# Swapping residues in a nanobody against a heavy-metal-associated domain

The target was a heavy-metal-associated domain-containing protein from Rhodospirillales, possibly just one domain of it: MLNLKVEGINCGGCVSSIKKALAVAAPGAEVAVDIPTGAVKVTGAADRGKVVAAIEDAGYDVTGGVA

The starting binder was a 126-residue nanobody: QVQLVESGGGLVQPGGSLRLSCAASGSGFRIFSQGWYRQAPGKQRELVAHISRNEYTVYADSVKGRFTISRDNAKNTVYLQMNSLKPEDTAVYYCNERHRVRPGGGGGPKVTEDSWGQGTQVTVSS

All structures and binding outcomes here were computed, and none came from an assay. Residues are numbered sequentially along each chain, without an antibody numbering scheme.

The site included a helix carrying Arg48, Gly49, Val52, Ala53, Glu56 and Asp57, a loop at Gly59 and Tyr60, and a strand from Asp61 to Gly65. Together with Glu7, these target residues offered a mix of acidic groups, nonpolar surface and accessible backbone.

The nanobody's CDR2 loop lay against the strand and helix, and its framework Leu47 also touched the helix. Its CDR3 loop covered target Gly59 and Tyr60 and presented positive side chains to the nearby acids. Each mutant was made from the best design so far, called the parent sequence, and compared with it.

## Serine 33 to glycine and arginine 53 to leucine

Changing serine 33 to glycine and arginine 53 to leucine made the nanobody far less likely to bind, by the model. Binder Ser33, in CDR1, had only grazed target Glu56, while Arg53, in CDR2, had formed salt bridges with target Glu7 and Asp61. The mutant could not be placed reliably on the target. Glycine can loosen a backbone and leucine cannot pair with acids, but the effects of the two swaps could not be separated. Neither was kept.

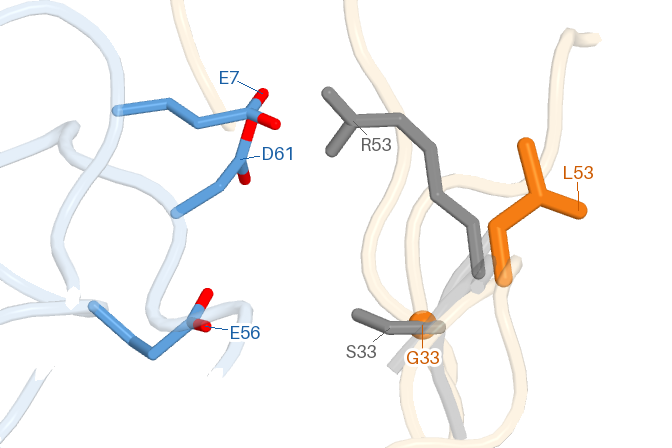
Arginine 53 to leucine and serine 33 to glycine are laid onto the parent's pose, with old side chains gray, new ones orange, and target Glu7, Glu56 and Asp61 blue. Throughout, dashed lines are the polar contacts of just the one model drawn; the text counts only contacts that most of the models share.

## Histidine 50 to phenylalanine and proline 109 to glycine

Predicted affinity increased on swapping histidine 50 to phenylalanine and proline 109 to glycine. Binder His50 had hydrogen-bonded to target Glu56. Phe50 gave up that bond but still lay against Glu56, and it also reached the nonpolar target Val52.

In CDR3, Pro109 had rested on target Gly59 and Tyr60, whereas Gly109 bonded to Tyr60 through its backbone. Binder Lys110 lost its salt bridge with target Asp61. Better nonpolar packing, a freer loop or both may have helped. This mutant became the parent sequence.

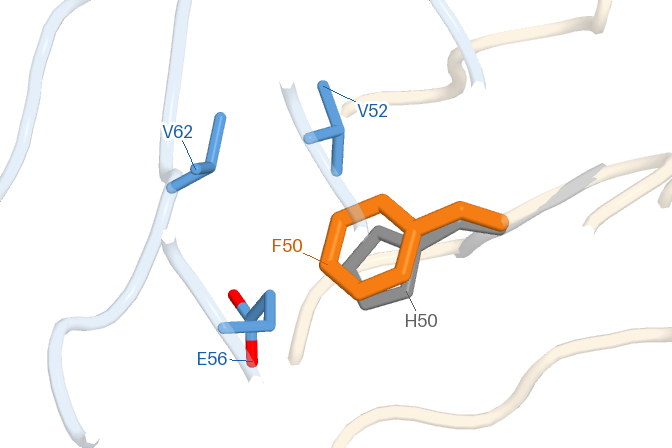
Histidine 50 to phenylalanine is shown with target Val52, Glu56 and Val62.

## Glycine 107 to arginine

The glycine 107 to arginine mutant scored about level with the parent sequence. The backbone of binder Gly107 had hydrogen-bonded to target Ser17 and Tyr60, while Arg107 found no lasting partner. Binder Leu47 gained contact with target Val52. The lost bonds may have been worth little, or were offset. The swap was not adopted.

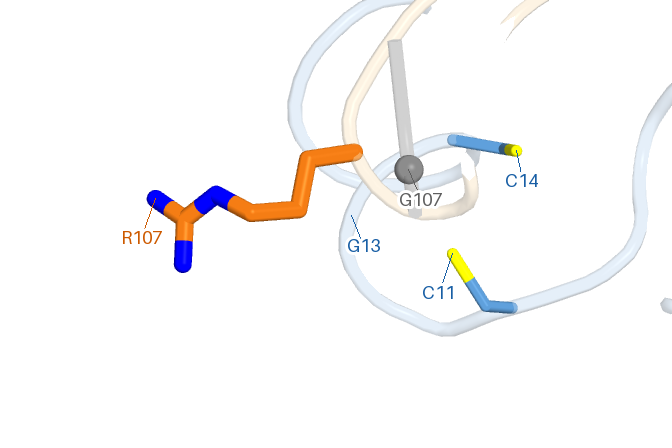
Glycine 107 to arginine is shown with target Cys11, Gly13 and Cys14.

## Lysine 110 to arginine

Swapping lysine 110 to arginine left predicted affinity essentially unchanged. Binder Lys110 had shared a backbone-to-backbone hydrogen bond with target Gly59, which Arg110 merely brushed. Meanwhile, binder Leu47 and Phe50 picked up contacts with target Val52 and Val62, respectively. The trade appeared even, and the parent sequence stayed.

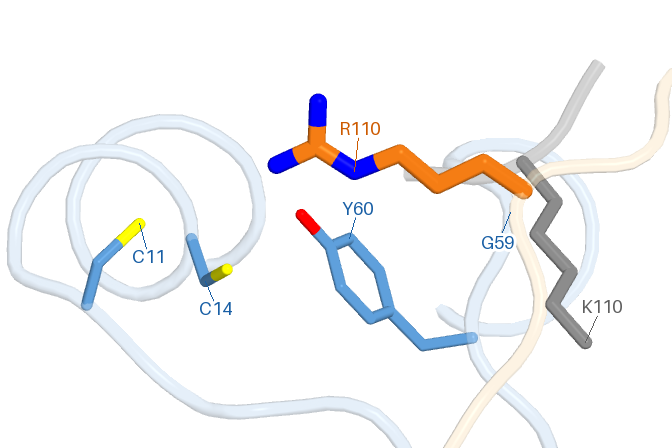
Lysine 110 to arginine appears with target Cys11, Cys14, Gly59 and Tyr60.

## Arginine 53 to asparagine

With arginine 53 changed to asparagine, the nanobody was about as likely to bind as before, by the model. The salt bridges to target Glu7 and Asp61 disappeared, and binder Asn53 made only a glancing contact with target Thr63. Those bridges apparently added little, perhaps because pairing charges costs them favorable interactions with water. Arg53 remained in the parent sequence.

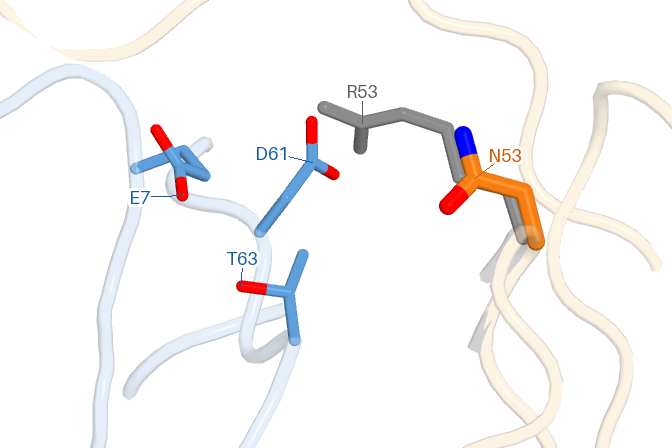
Arginine 53 to asparagine is shown with target Glu7, Asp61 and Thr63.

## Arginine 98 to glycine

Predicted affinity decreased when arginine 98 was changed to glycine. Binder Arg98, in CDR3, had leaned on target Glu56 and formed a salt bridge with target Asp57, but glycine held no stable contact. Binder Asn54 also lost its bond to the backbone of target Thr63. New contacts from binder Leu47 and Phe50 to target Val52 and Val62 did not make up the difference. A long, positive side chain seemed to suit this acidic end of the helix, and the swap was dropped.

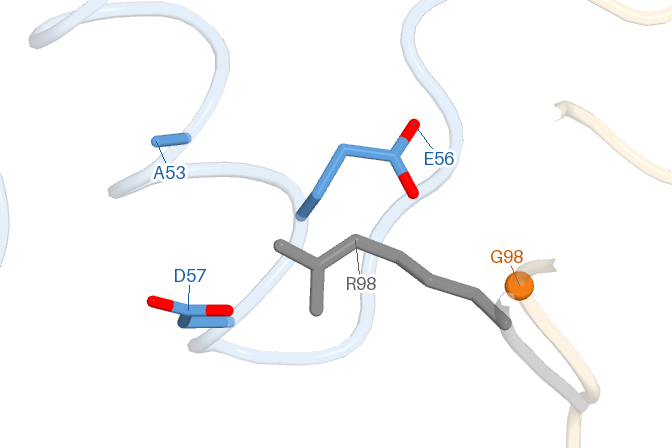
Arginine 98 to glycine appears with target Ala53, Glu56 and Asp57.

## Valine 58 to aspartate

The valine 58 to aspartate mutant scored far below the parent sequence and was discarded. Binder Val58, in CDR2, had nestled against target Arg48 and Val52. No dependable pose emerged for the mutant. Although aspartate might seem a good partner for Arg48, it probably put a charge where nonpolar packing was needed.

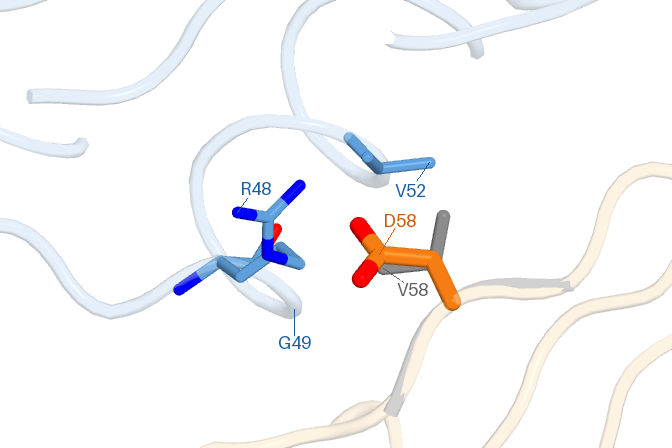
Valine 58 to aspartate is laid onto the parent's pose beside target Arg48, Gly49 and Val52.

## Tyrosine 56 to asparagine

Changing tyrosine 56 to asparagine sharply decreased predicted affinity. Binder Tyr56, in CDR2, had lain along the target strand across Val62, Thr63, Gly64 and Gly65. Without it, the nanobody's placement was uncertain. Glycines leave a flat surface that a ring can cover, and the small, polar asparagine probably could not do so. The parent sequence was retained.

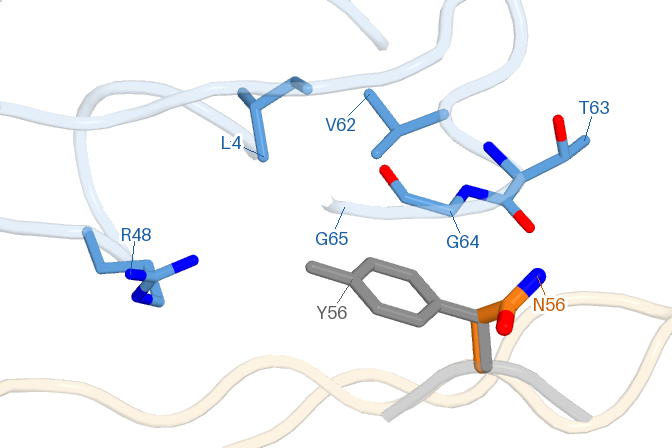
Tyrosine 56 to asparagine is laid onto the parent's pose with target Leu4, Arg48 and Val62 through Gly65.

## Serine 52 to tyrosine

By the model, serine 52 to tyrosine made binding much less likely. Binder Ser52, in CDR2, had only skimmed target Val62 and Thr63, and the mutant had no trustworthy pose. Light contact need not mean spare room: the ring may have crowded the strand or distorted CDR2. The swap was rejected.

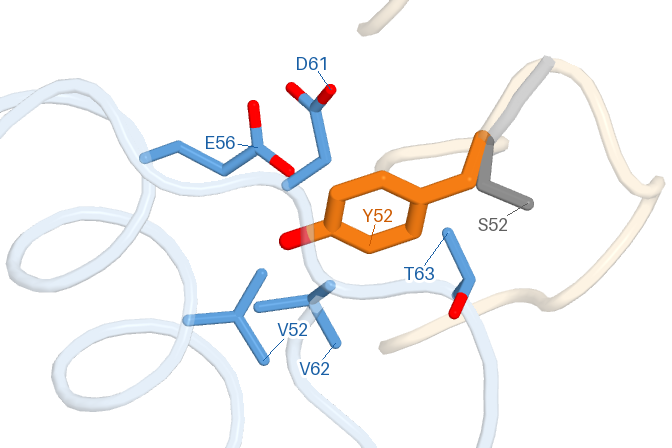
Serine 52 to tyrosine is laid onto the parent's pose with target Val52, Glu56, Asp61, Val62 and Thr63.

## Serine 52 to leucine

The serine 52 to leucine mutant also scored far below the parent sequence. In place of serine's light touch on target Val62 and Thr63, there was again no convincing bound arrangement. Since aromatic and aliphatic replacements both fared badly, bulk was a plausible cause, though losing serine's own hydroxyl could have mattered too. Serine stayed.

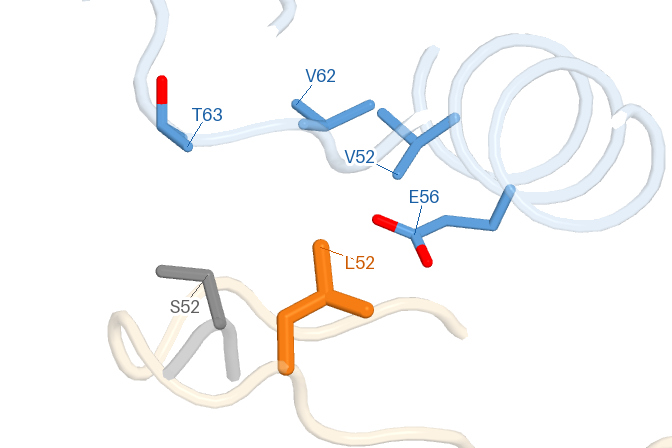
Serine 52 to leucine is shown with target Val52, Glu56, Val62 and Thr63.

## Arginine 100 to leucine and glycine 109 to aspartate

Together, arginine 100 to leucine and glycine 109 to aspartate decreased predicted affinity. Binder Arg100 had hydrogen-bonded to the backbones of target Glu56 and Tyr60, paired with Glu56's charge and rested on target Gly59. Leu100 touched only target Asp61.

Binder Asp109 lost glycine's bond to target Tyr60, and binder Asn54 and Lys110 lost their bonds to the target backbone. Removing arginine's network or adding an acid near an acidic surface could each have hurt. Neither swap was carried forward.

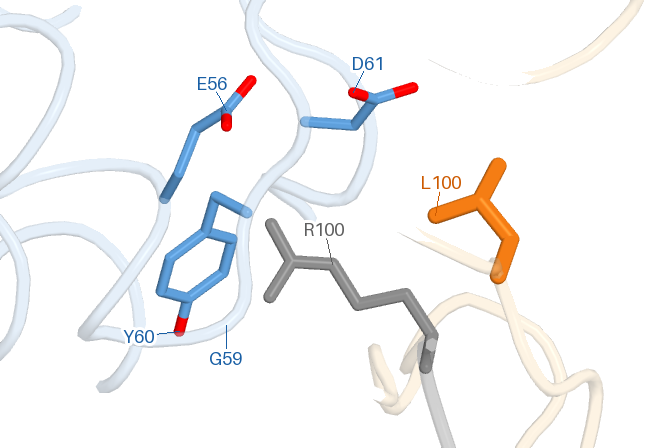
Arginine 100 to leucine appears with target Glu56, Gly59, Tyr60 and Asp61.

## Lysine 110 to threonine

Predicted affinity held roughly steady with lysine 110 changed to threonine. Binder Thr110 kept the backbone bond to target Gly59 and also bonded to that backbone through its side chain. Binder Tyr56 gained contact with target Leu4. These additions brought no clear benefit, and lysine's charge seemed dispensable. The parent sequence was unchanged.

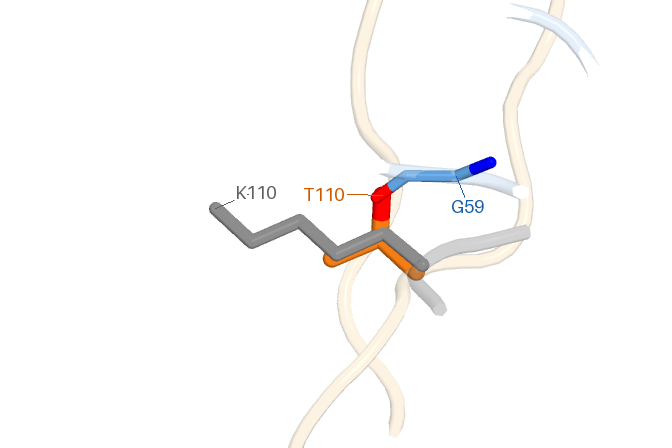
Lysine 110 to threonine is shown with target Gly59.

## Arginine 53 to tyrosine and tyrosine 56 to phenylalanine

The mutant combining arginine 53 to tyrosine with tyrosine 56 to phenylalanine scored above the parent sequence. Binder Tyr53 exchanged arginine's salt bridges for packing against target Asp61 and Thr63. Binder Phe56 covered the same stretch of target strand as tyrosine had, suggesting that the ring mattered more than the hydroxyl.

Elsewhere, binder Leu47 reached target Val52, and binder Lys110 regained its salt bridge with target Asp61. Neither swap could be credited alone, and both entered the parent sequence.

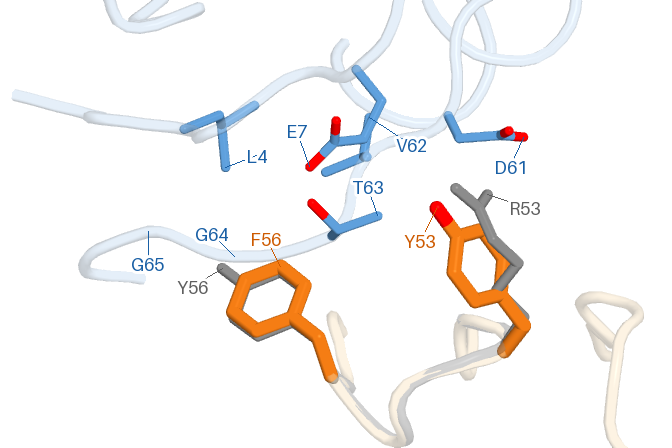
Tyrosine 56 to phenylalanine and arginine 53 to tyrosine appear with target Leu4, Glu7 and Asp61 through Gly65.

## Glycine 109 to leucine

Swapping glycine 109 to leucine made the nanobody more likely to bind, by the model. Where binder Gly109 had offered a backbone bond to target Tyr60, Leu109 settled against target Glu7, Gly8 and Tyr60. Covering this patch with a nonpolar side chain probably helped, although other contacts shifted too.

Binder Ser33 gained a hydrogen bond to target Asp61, and binder Phe50 reached target Val62. Binder Tyr53 left target Asp61 and bonded to target Glu7. Salt bridges from binder Arg98 to target Glu56 and from binder Arg100 to target Asp61 were lost. Leu109 was carried forward.

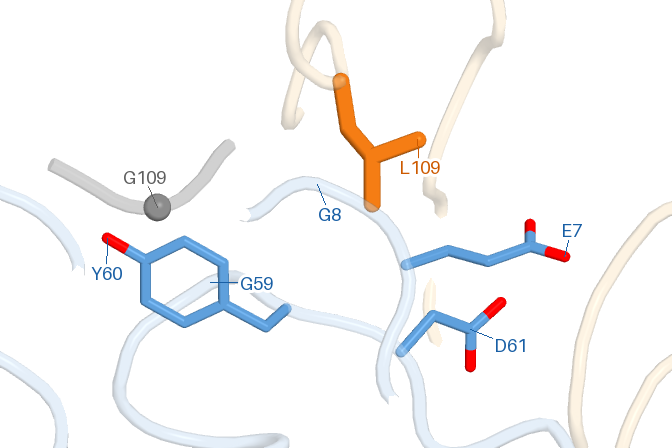
Glycine 109 to leucine is shown with the old binder laid onto the new pose, beside target Glu7, Gly8, Gly59, Tyr60 and Asp61.

## Serine 52 to tyrosine and glycine 108 to arginine

Pairing serine 52 to tyrosine with glycine 108 to arginine greatly decreased predicted affinity. Binder Ser52 had lightly touched target Val62 and Thr63, as binder Gly108 had target Gly8 and Asn10. The mutant could not be positioned with confidence. Tyr52 had already been very damaging alone and could explain the result, leaving the effect of Arg108 unknown. Both swaps were dropped.

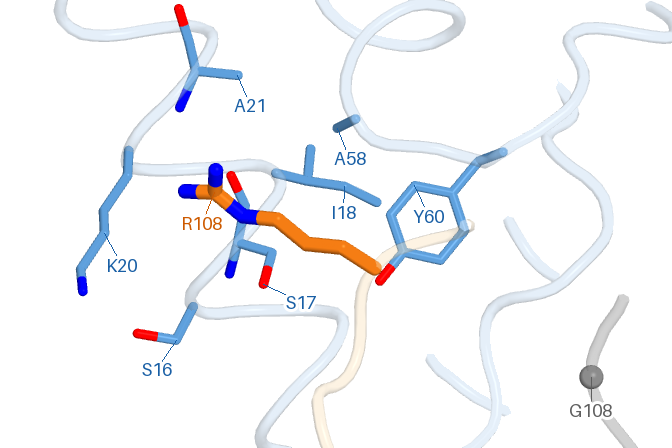
Glycine 108 to arginine is laid onto the parent's pose with target Ser16, Ser17, Ile18, Lys20, Ala21, Ala58 and Tyr60.

## Phenylalanine 50 to histidine and leucine 109 to proline

Changing phenylalanine 50 to histidine and leucine 109 to proline restored two starting residues, and the mutant scored far below the parent sequence. Binder His50 still touched target Glu56 but lacked phenylalanine's contacts with target Val52 and Val62. Binder Pro109 sat on target Gly59 and Tyr60 without reaching Glu7 or Gly8.

Binder Leu47 lost target Val52, binder Ser33 lost its bond to target Asp61, and binder Tyr53 shifted from target Glu7 to Asp61. New bonds from binder Arg100 to target Asp61 and binder Gly108 to target Gly8 did not compensate. Reduced nonpolar packing was a likely cause, and the parent sequence stood.

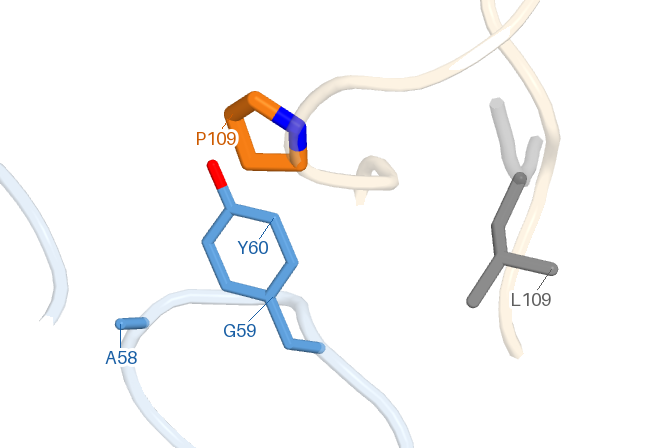
Leucine 109 to proline is shown with the old binder laid onto the new pose, beside target Ala58, Gly59 and Tyr60.

## The resulting design

The best design carried Phe50, Tyr53, Phe56 and Leu109: QVQLVESGGGLVQPGGSLRLSCAASGSGFRIFSQGWYRQAPGKQRELVAFISYNEFTVYADSVKGRFTISRDNAKNTVYLQMNSLKPEDTAVYYCNERHRVRPGGGGGLKVTEDSWGQGTQVTVSS

It scored far above the starting nanobody, although confidence in its predicted interface was only moderate.

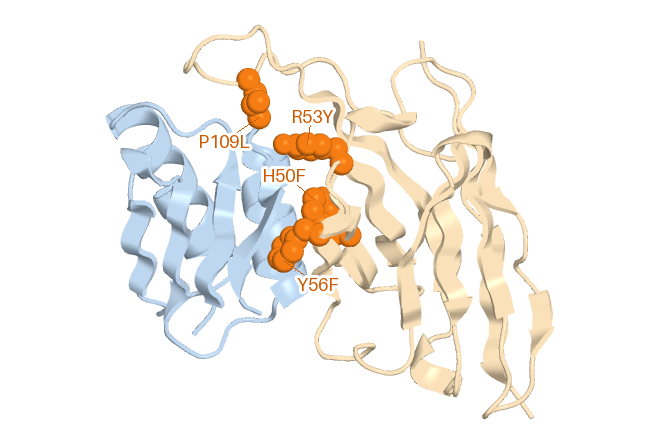
The whole final complex shows the target in pale blue and the binder in pale orange, with side chains that differ from the start as orange spheres.

## What this target wants from a binder

The predictions favored nonpolar and aromatic packing across the target's helix and strand. Binder position 56 called for a ring, either tyrosine or phenylalanine, over target Val62 through Gly65. Position 58 suited a nonpolar valine against target Arg48 and Val52. At position 109, leucine against target Glu7, Gly8 and Tyr60 was the only gain traced to a single swap. Binder Phe50 and Tyr53 fit the same pattern, but each arrived with another change.

Positive charge was favored selectively. The clearest case was binder Arg98 beside target Glu56 and Asp57. Binder Arg100 also looked worth keeping, though it was changed only in a double mutant. Binder positions 53 and 110 did not need their charges, and adding one at 107 brought no gain.

The predictions argued most strongly against a bulky residue in place of binder Ser52, a small polar residue in place of the ring at 56, and an acid at 58.